# Fitting a minibinder to a Daphnia cytochrome b5 domain protein

How can a small helical protein grip a surface where acidic and basic side chains lie among exposed hydrophobic ones? It must cover the greasy patches while giving nearby polar groups suitable partners. This site belongs to a cytochrome b5 heme-binding domain-containing protein from Daphnia.

Target sequence: MNTSITDIDLSSLKKALTTATLSQQMVSLASNTFRLAASAITRLQQQQQREAELASLAHLPEYSLEQVSWHDQEDDCWIVLNDKVYNVTKLIHNHPGGSEVMMEQAGRDATLAFRSVGHSIDTIEQVDEFLVGILPAKERIYLRPAK

Starting binder, 73 residues: SDEELKEELRAVSRVEAALNKILESTPPEALEGVIAARQAINAQQDAMIERFGIKTLRRLRRELKPELKEIAA

Computed backbone of the complex, before any changes:
Amino acid sequence: MNTSITDIDLSSLKKALTTATLSQQMVSLASNTFRLAASAITRLQQQQQREAELASLAHLPEYSLEQVSWHDQEDDCWIVLNDKVYNVTKLIHNHPGGSEVMMEQAGRDATLAFRSVGHSIDTIEQVDEFLVGILPAKERIYLRPAK
Amino acid sequence: SDEELKEELRAVSRVEAALNKILESTPPEALEGVIAARQAINAQQDAMIERFGIKTLRRLRRELKPELKEIAA
């Protein structure tokens, strides 16, 4: 079954592609170039997303981590996510089933705790409406310029 | 005891203040260390909550508030 005519299964498709038009080095170079370009585009898109997010937050008051830390009660609960400050007091009272992680992180940077628990889309969207501020530039980790 | 917890609260506050000063001059390639340090601070606070209870920790923290604010400044 090793004929020089076209074989259409997966193995034959690879052979036909190699035999018909391109050397193996040219195929490999094109693939590496595509992966490098895709990676560069991804990094550029992430950088532009961070810069746009920072610009959209420029009007918000700045609250330091020390200021946030005193908001650690059920009736006065703030958390920090990705350098953004949220007053989640009403969210805790309205969603008691999801409040445990927020109270454990009350007054603190909860970014990694939120990621490790795996919150639903609904929970993440609900937190966004309670945005009240942003960390000072000197305390930011996630919303920093790429340069 | 209450005094033991107060000393641990002061120590955590000093580490937080030092970390924030380090962050001001931390280049992007060194930010993983800062993230790890914030995680360690949170883990220490969780351990203190487990040992002393959240109500006791919050009460004593508020008793120390003027001192802790000076440390953070």

All structures and binding effects here are computed, not measured, and may be mistaken. Each mutant is made from the baseline, the best design so far, and compared with it.

## I54→V

Q: What follows from I54→V in helix 3?

A: Predicted binding is about the same. Neither side chain keeps steady contact with the target, so the lost carbon probably matters little. The baseline stays.

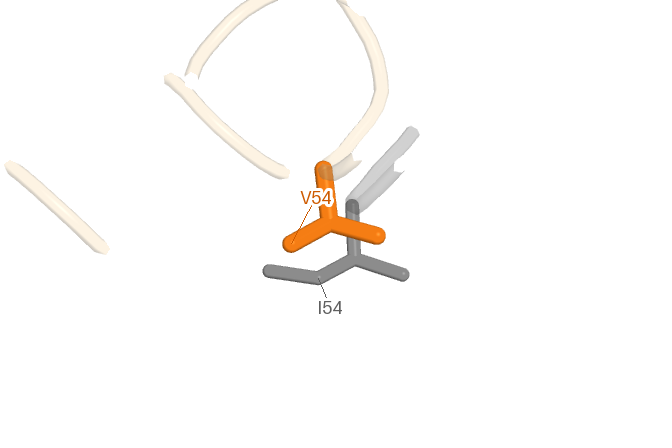
I54→V, with no target residue near enough to draw; close-ups show old side chains gray, new ones orange and target residues blue. Dashes in these pictures mark polar contacts in a single prediction; the discussion ignores those that don't recur across predictions.

## L31→E/N42→S

Q: How does L31→E/N42→S, in helix 2, fare?

A: Affinity is expected to hold level. Binder residue 31 trades contact with target R144 for a salt bridge to target R50. Binder S42 hydrogen-bonds to target R108 but loses asparagine's bond to the target's D109 backbone. Gains and losses may cancel, and neither change is kept.

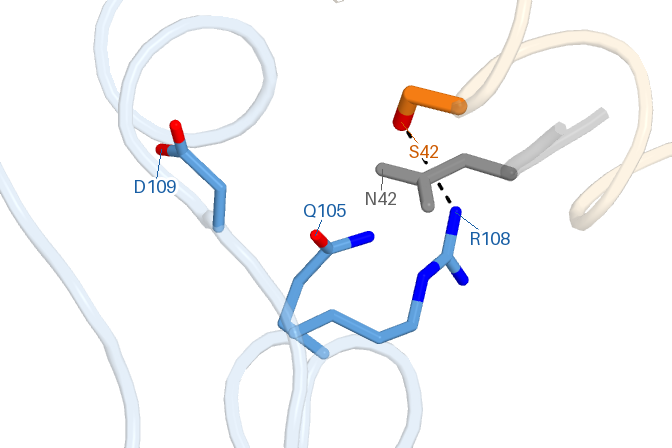
N42→S beside target Q105, R108 and D109.

## V34→M/R38→N

Q: What does V34→M/R38→N do in helix 2?

A: The mutant is predicted to bind worse. Binder M34 touches target R144 instead of I141. Binder R38's salt bridge to target D109 becomes a neutral hydrogen bond, and its bond to the target's E139 backbone disappears. Either change could be responsible, and both are dropped.

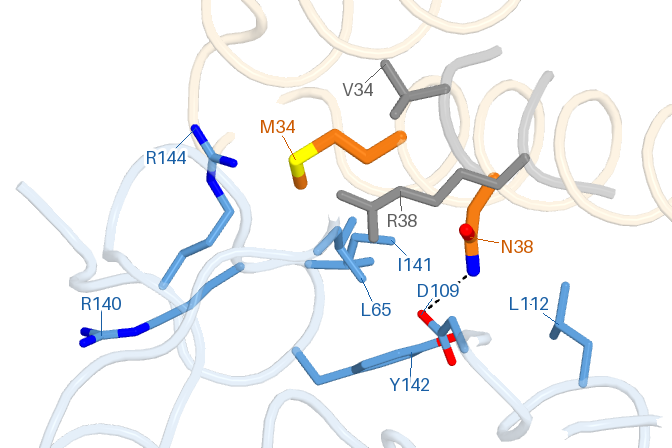
V34→M/R38→N near target D109, I141 and R144.

## R61→Y

Q: What is the effect of R61→Y in helix 3?

A: Binding is far less likely, by the model, which finds no reliable placement. Binder R61 hydrogen-bonds to the side chain and backbone of target S69 while lying against target W70. A rigid, neutral ring probably cannot do both jobs. Arginine stays.

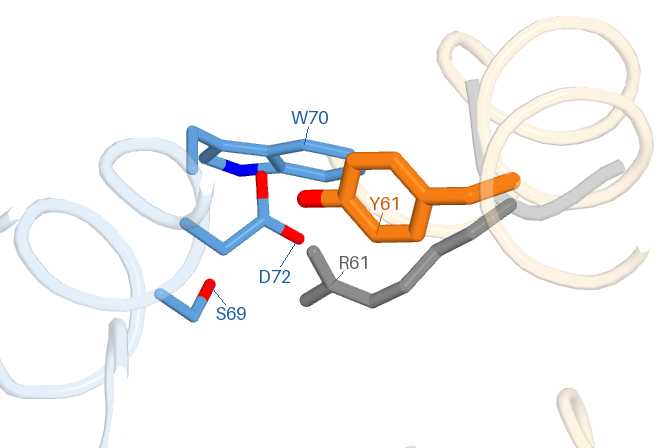
R61→Y laid onto the earlier pose, with target S69, W70 and D72.

## L23→K

Q: How does L23→K in helix 1 compare?

A: Predicted affinity scarcely moves. Binder K23 keeps leucine's contact with target E139, bonds to its backbone, and reaches target I141 and R144. Meanwhile binder R38 loses its links to target E139 and I141 and its salt bridge to D109, perhaps offsetting the gain. Leucine remains.

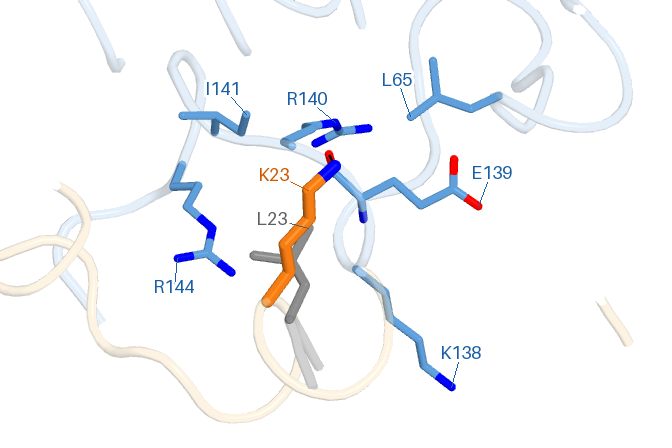
L23→K with target E139, I141 and R144.

## E24→D/K65→V

Q: What happens with E24→D/K65→V, in a loop and helix 3?

A: The pair is expected to reduce affinity sharply, and the docking becomes uncertain. In the baseline, binder E24 touches target K138, and binder K65 rests on target W70. Both replacements are shorter and may fall short of those partners. Neither is retained.

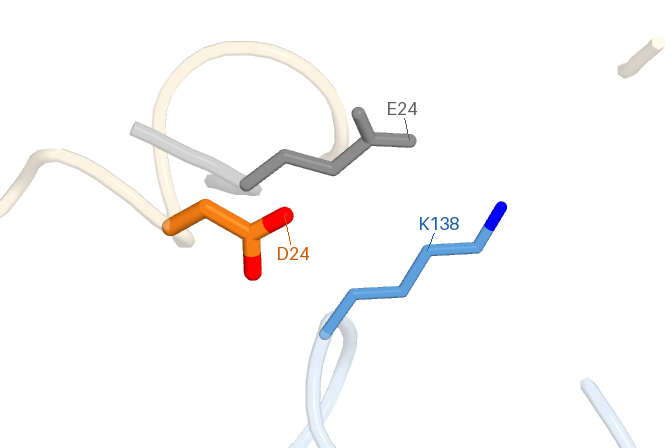
E24→D next to target K138.

## R58→P

Q: What comes of R58→P in helix 3?

A: Predicted binding is much weaker. Proline still touches target D72 but cannot donate arginine's hydrogen bond to its backbone. It may also distort the helix, which would fit binder R61 losing its bond to the target's S69 backbone. The change is discarded.

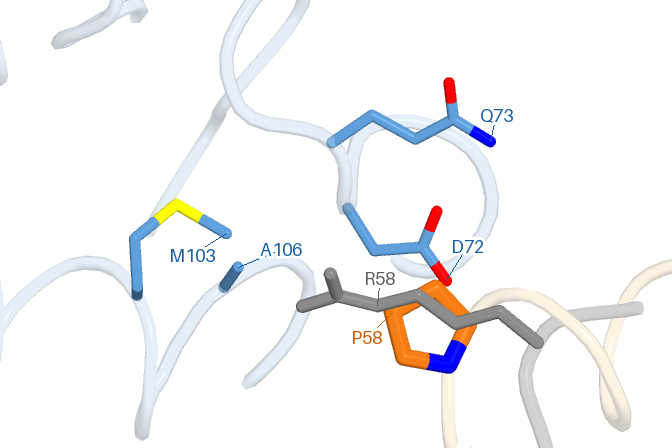
R58→P near target D72, Q73 and M103.

## L31→S/N42→Y

Q: How does helix 2 respond to L31→S/N42→Y?

A: This mutant is predicted to bind more tightly. Binder S31 hydrogen-bonds to target R144, where leucine made nonpolar contact. Binder Y42 lies against target R108 and D109, keeping the bond to the D109 backbone. Its ring plausibly covers more surface, though this comparison cannot separate the changes. The pair becomes the baseline.

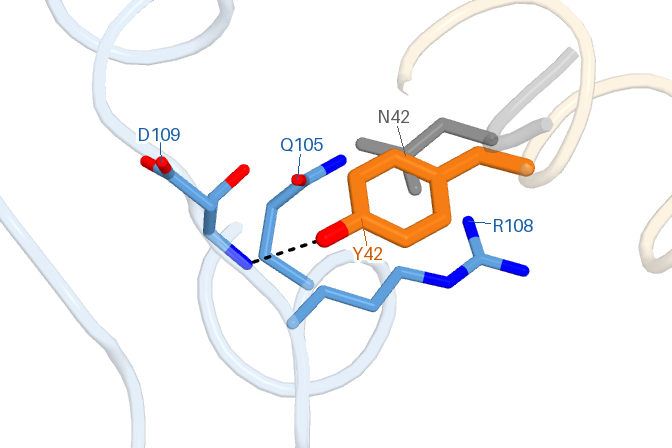
N42→Y beside target Q105, R108 and D109.

## R38→L/K65→H

Q: What does R38→L/K65→H do across helices 2 and 3?

A: The design is much less likely to bind, by the model, and has no dependable pose. Leucine cannot form binder R38's salt bridge with target D109. Histidine, shorter than lysine and mostly neutral, may suit target W70 poorly. Their shares are unclear, and the baseline stands.

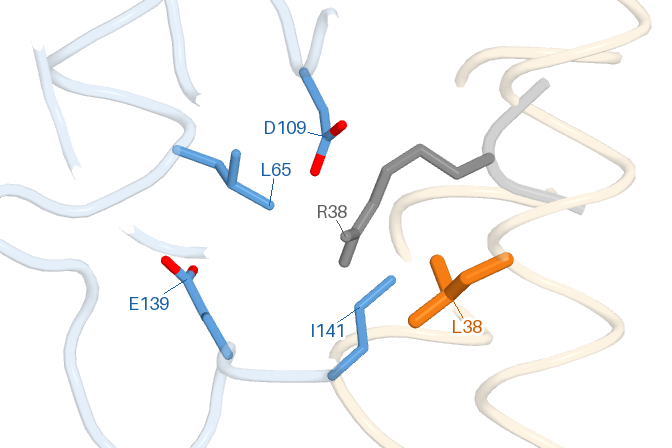
R38→L among target L65, D109, E139 and I141.

## K65→R

Q: What results from K65→R in helix 3?

A: The mutant is predicted to bind about equally well. Arginine rests on target W70 as lysine does. Both offer a long chain with a positive tip, chemistry that suits an aromatic ring. With no clear gain, lysine stays.

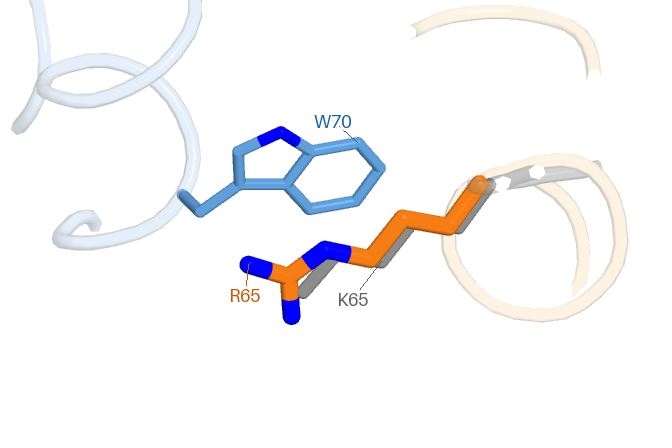
K65→R against target W70.

## R61→E

Q: How does R61→E in helix 3 perform?

A: It is predicted to bind far worse, with no trustworthy arrangement. Glutamate cannot donate arginine's hydrogen bonds to target S69, and it brings negative charge near target D72. Together with the tyrosine result, this suggests the position needs a long, positive donor. R61 is retained.

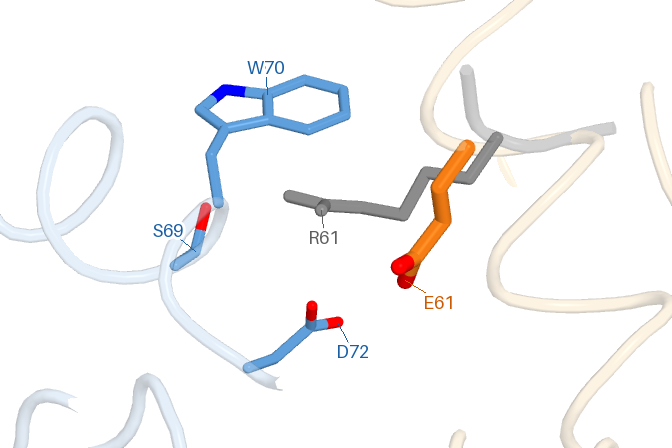
R61→E laid onto the earlier pose, with target S69, W70 and D72.

## P28→D/R38→N

Q: What follows from P28→D/R38→N in helix 2?

A: Predicted binding is weaker. Binder D28 gives up proline's contact with target R144, while binder N38 only grazes target L65 and D109, without a salt bridge. Every replacement of R38 so far accompanies a decline, but always alongside another change. The pair is dropped.

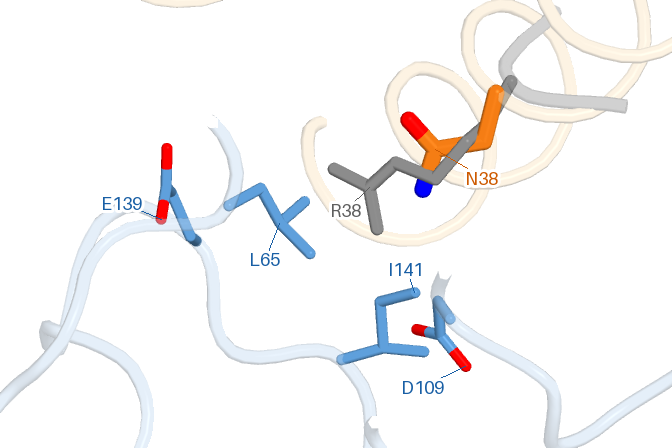
R38→N near target L65, D109, E139 and I141.

## K65→L

Q: What is the outcome of K65→L in helix 3?

A: The change is expected to reduce affinity greatly. Leucine still touches target W70 and also reaches target E66, but binder R61 loses contact with W70. Since arginine is tolerated here, length and positive charge seem to matter more than mere contact. Lysine is kept.

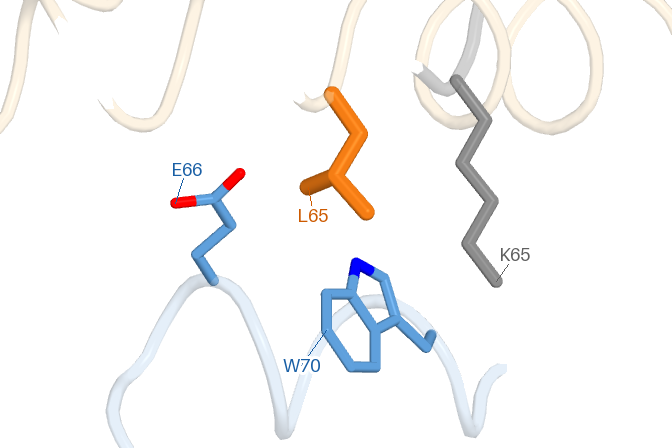
K65→L with target E66 and W70.

## Q39→L

Q: How does Q39→L in helix 2 turn out?

A: Predicted binding is essentially unchanged. Binder residue 39 switches from target L112 to target I141, apparently exchanging one hydrophobic neighbour for another without net benefit. Glutamine remains.

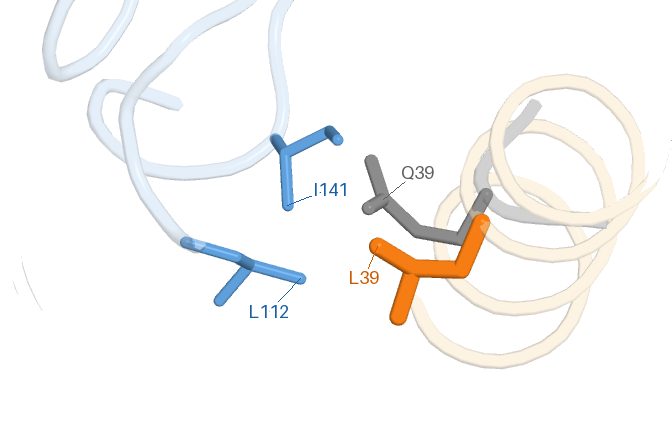
Q39→L with target L112 and I141, the old binder laid onto the new pose.

## Y42→E/Q45→D

Q: What does Y42→E/Q45→D do in helix 2?

A: The mutant is predicted to bind far more weakly, and its position is unresolved. Binder Y42's ring no longer covers target R108 and D109, and binder Q45, which only brushes R108, becomes acidic. The new carboxylates might attract R108, but repulsion from D109 and the lost ring may outweigh that. Neither is adopted.

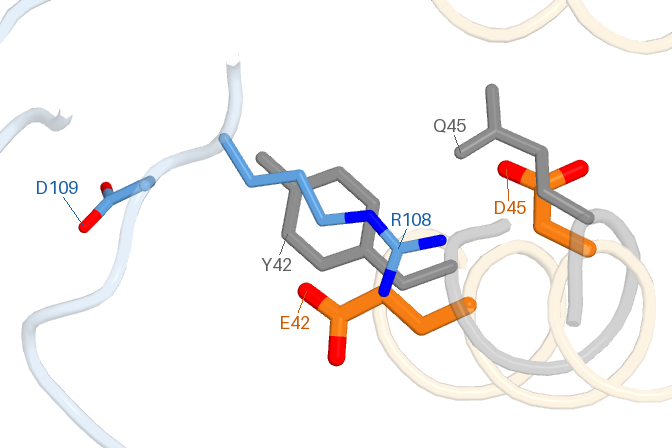
Y42→E/Q45→D laid onto the earlier pose, with target R108 and D109.

## S31→L

Q: What is the effect of S31→L in helix 2?

A: It is expected to enhance affinity. The restored leucine replaces serine's hydrogen bond to target R144 with nonpolar contact, probably suiting that arginine's hydrocarbon stem. The change is kept, and it points to Y42 as the source of the earlier gain.

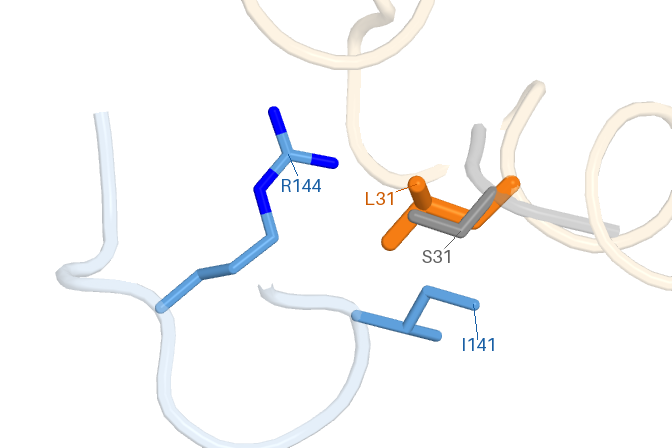
S31→L beside target I141 and R144.

## What this target wants

The best design differs from the start only by N42→Y, yet is predicted to bind far better, with a confidently modelled interface.

Final binder: SDEELKEELRAVSRVEAALNKILESTPPEALEGVIAARQAIYAQQDAMIERFGIKTLRRLRRELKPELKEIAA

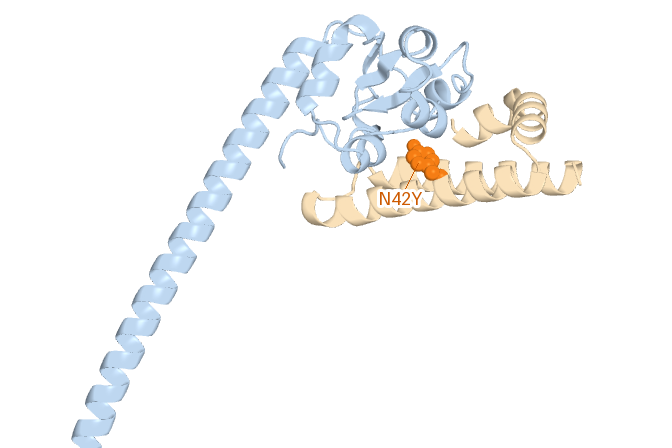
The final complex, with the target pale blue, the binder pale orange and the side chain that differs from the start as orange spheres.

On binder helix 2, the predictions favor tyrosine at 42 against target R108 and D109, and leucine over serine at 31 against target R144. Binder I35 covers target L112 and I141, and binder D46 pairs with target R108. Arginine at 38, facing target D109, looks worth keeping, though it is never changed alone.

On helix 3, they favor long, positive side chains around target S69, W70 and D72: arginine at 61, lysine or arginine at 65, and the existing R58 and R62. Binder positions 23, 39 and 54 tolerate the single changes tried.

The predictions argue against proline at 58, tyrosine or glutamate at 61, leucine at 65, and acids at 42 and 45 together.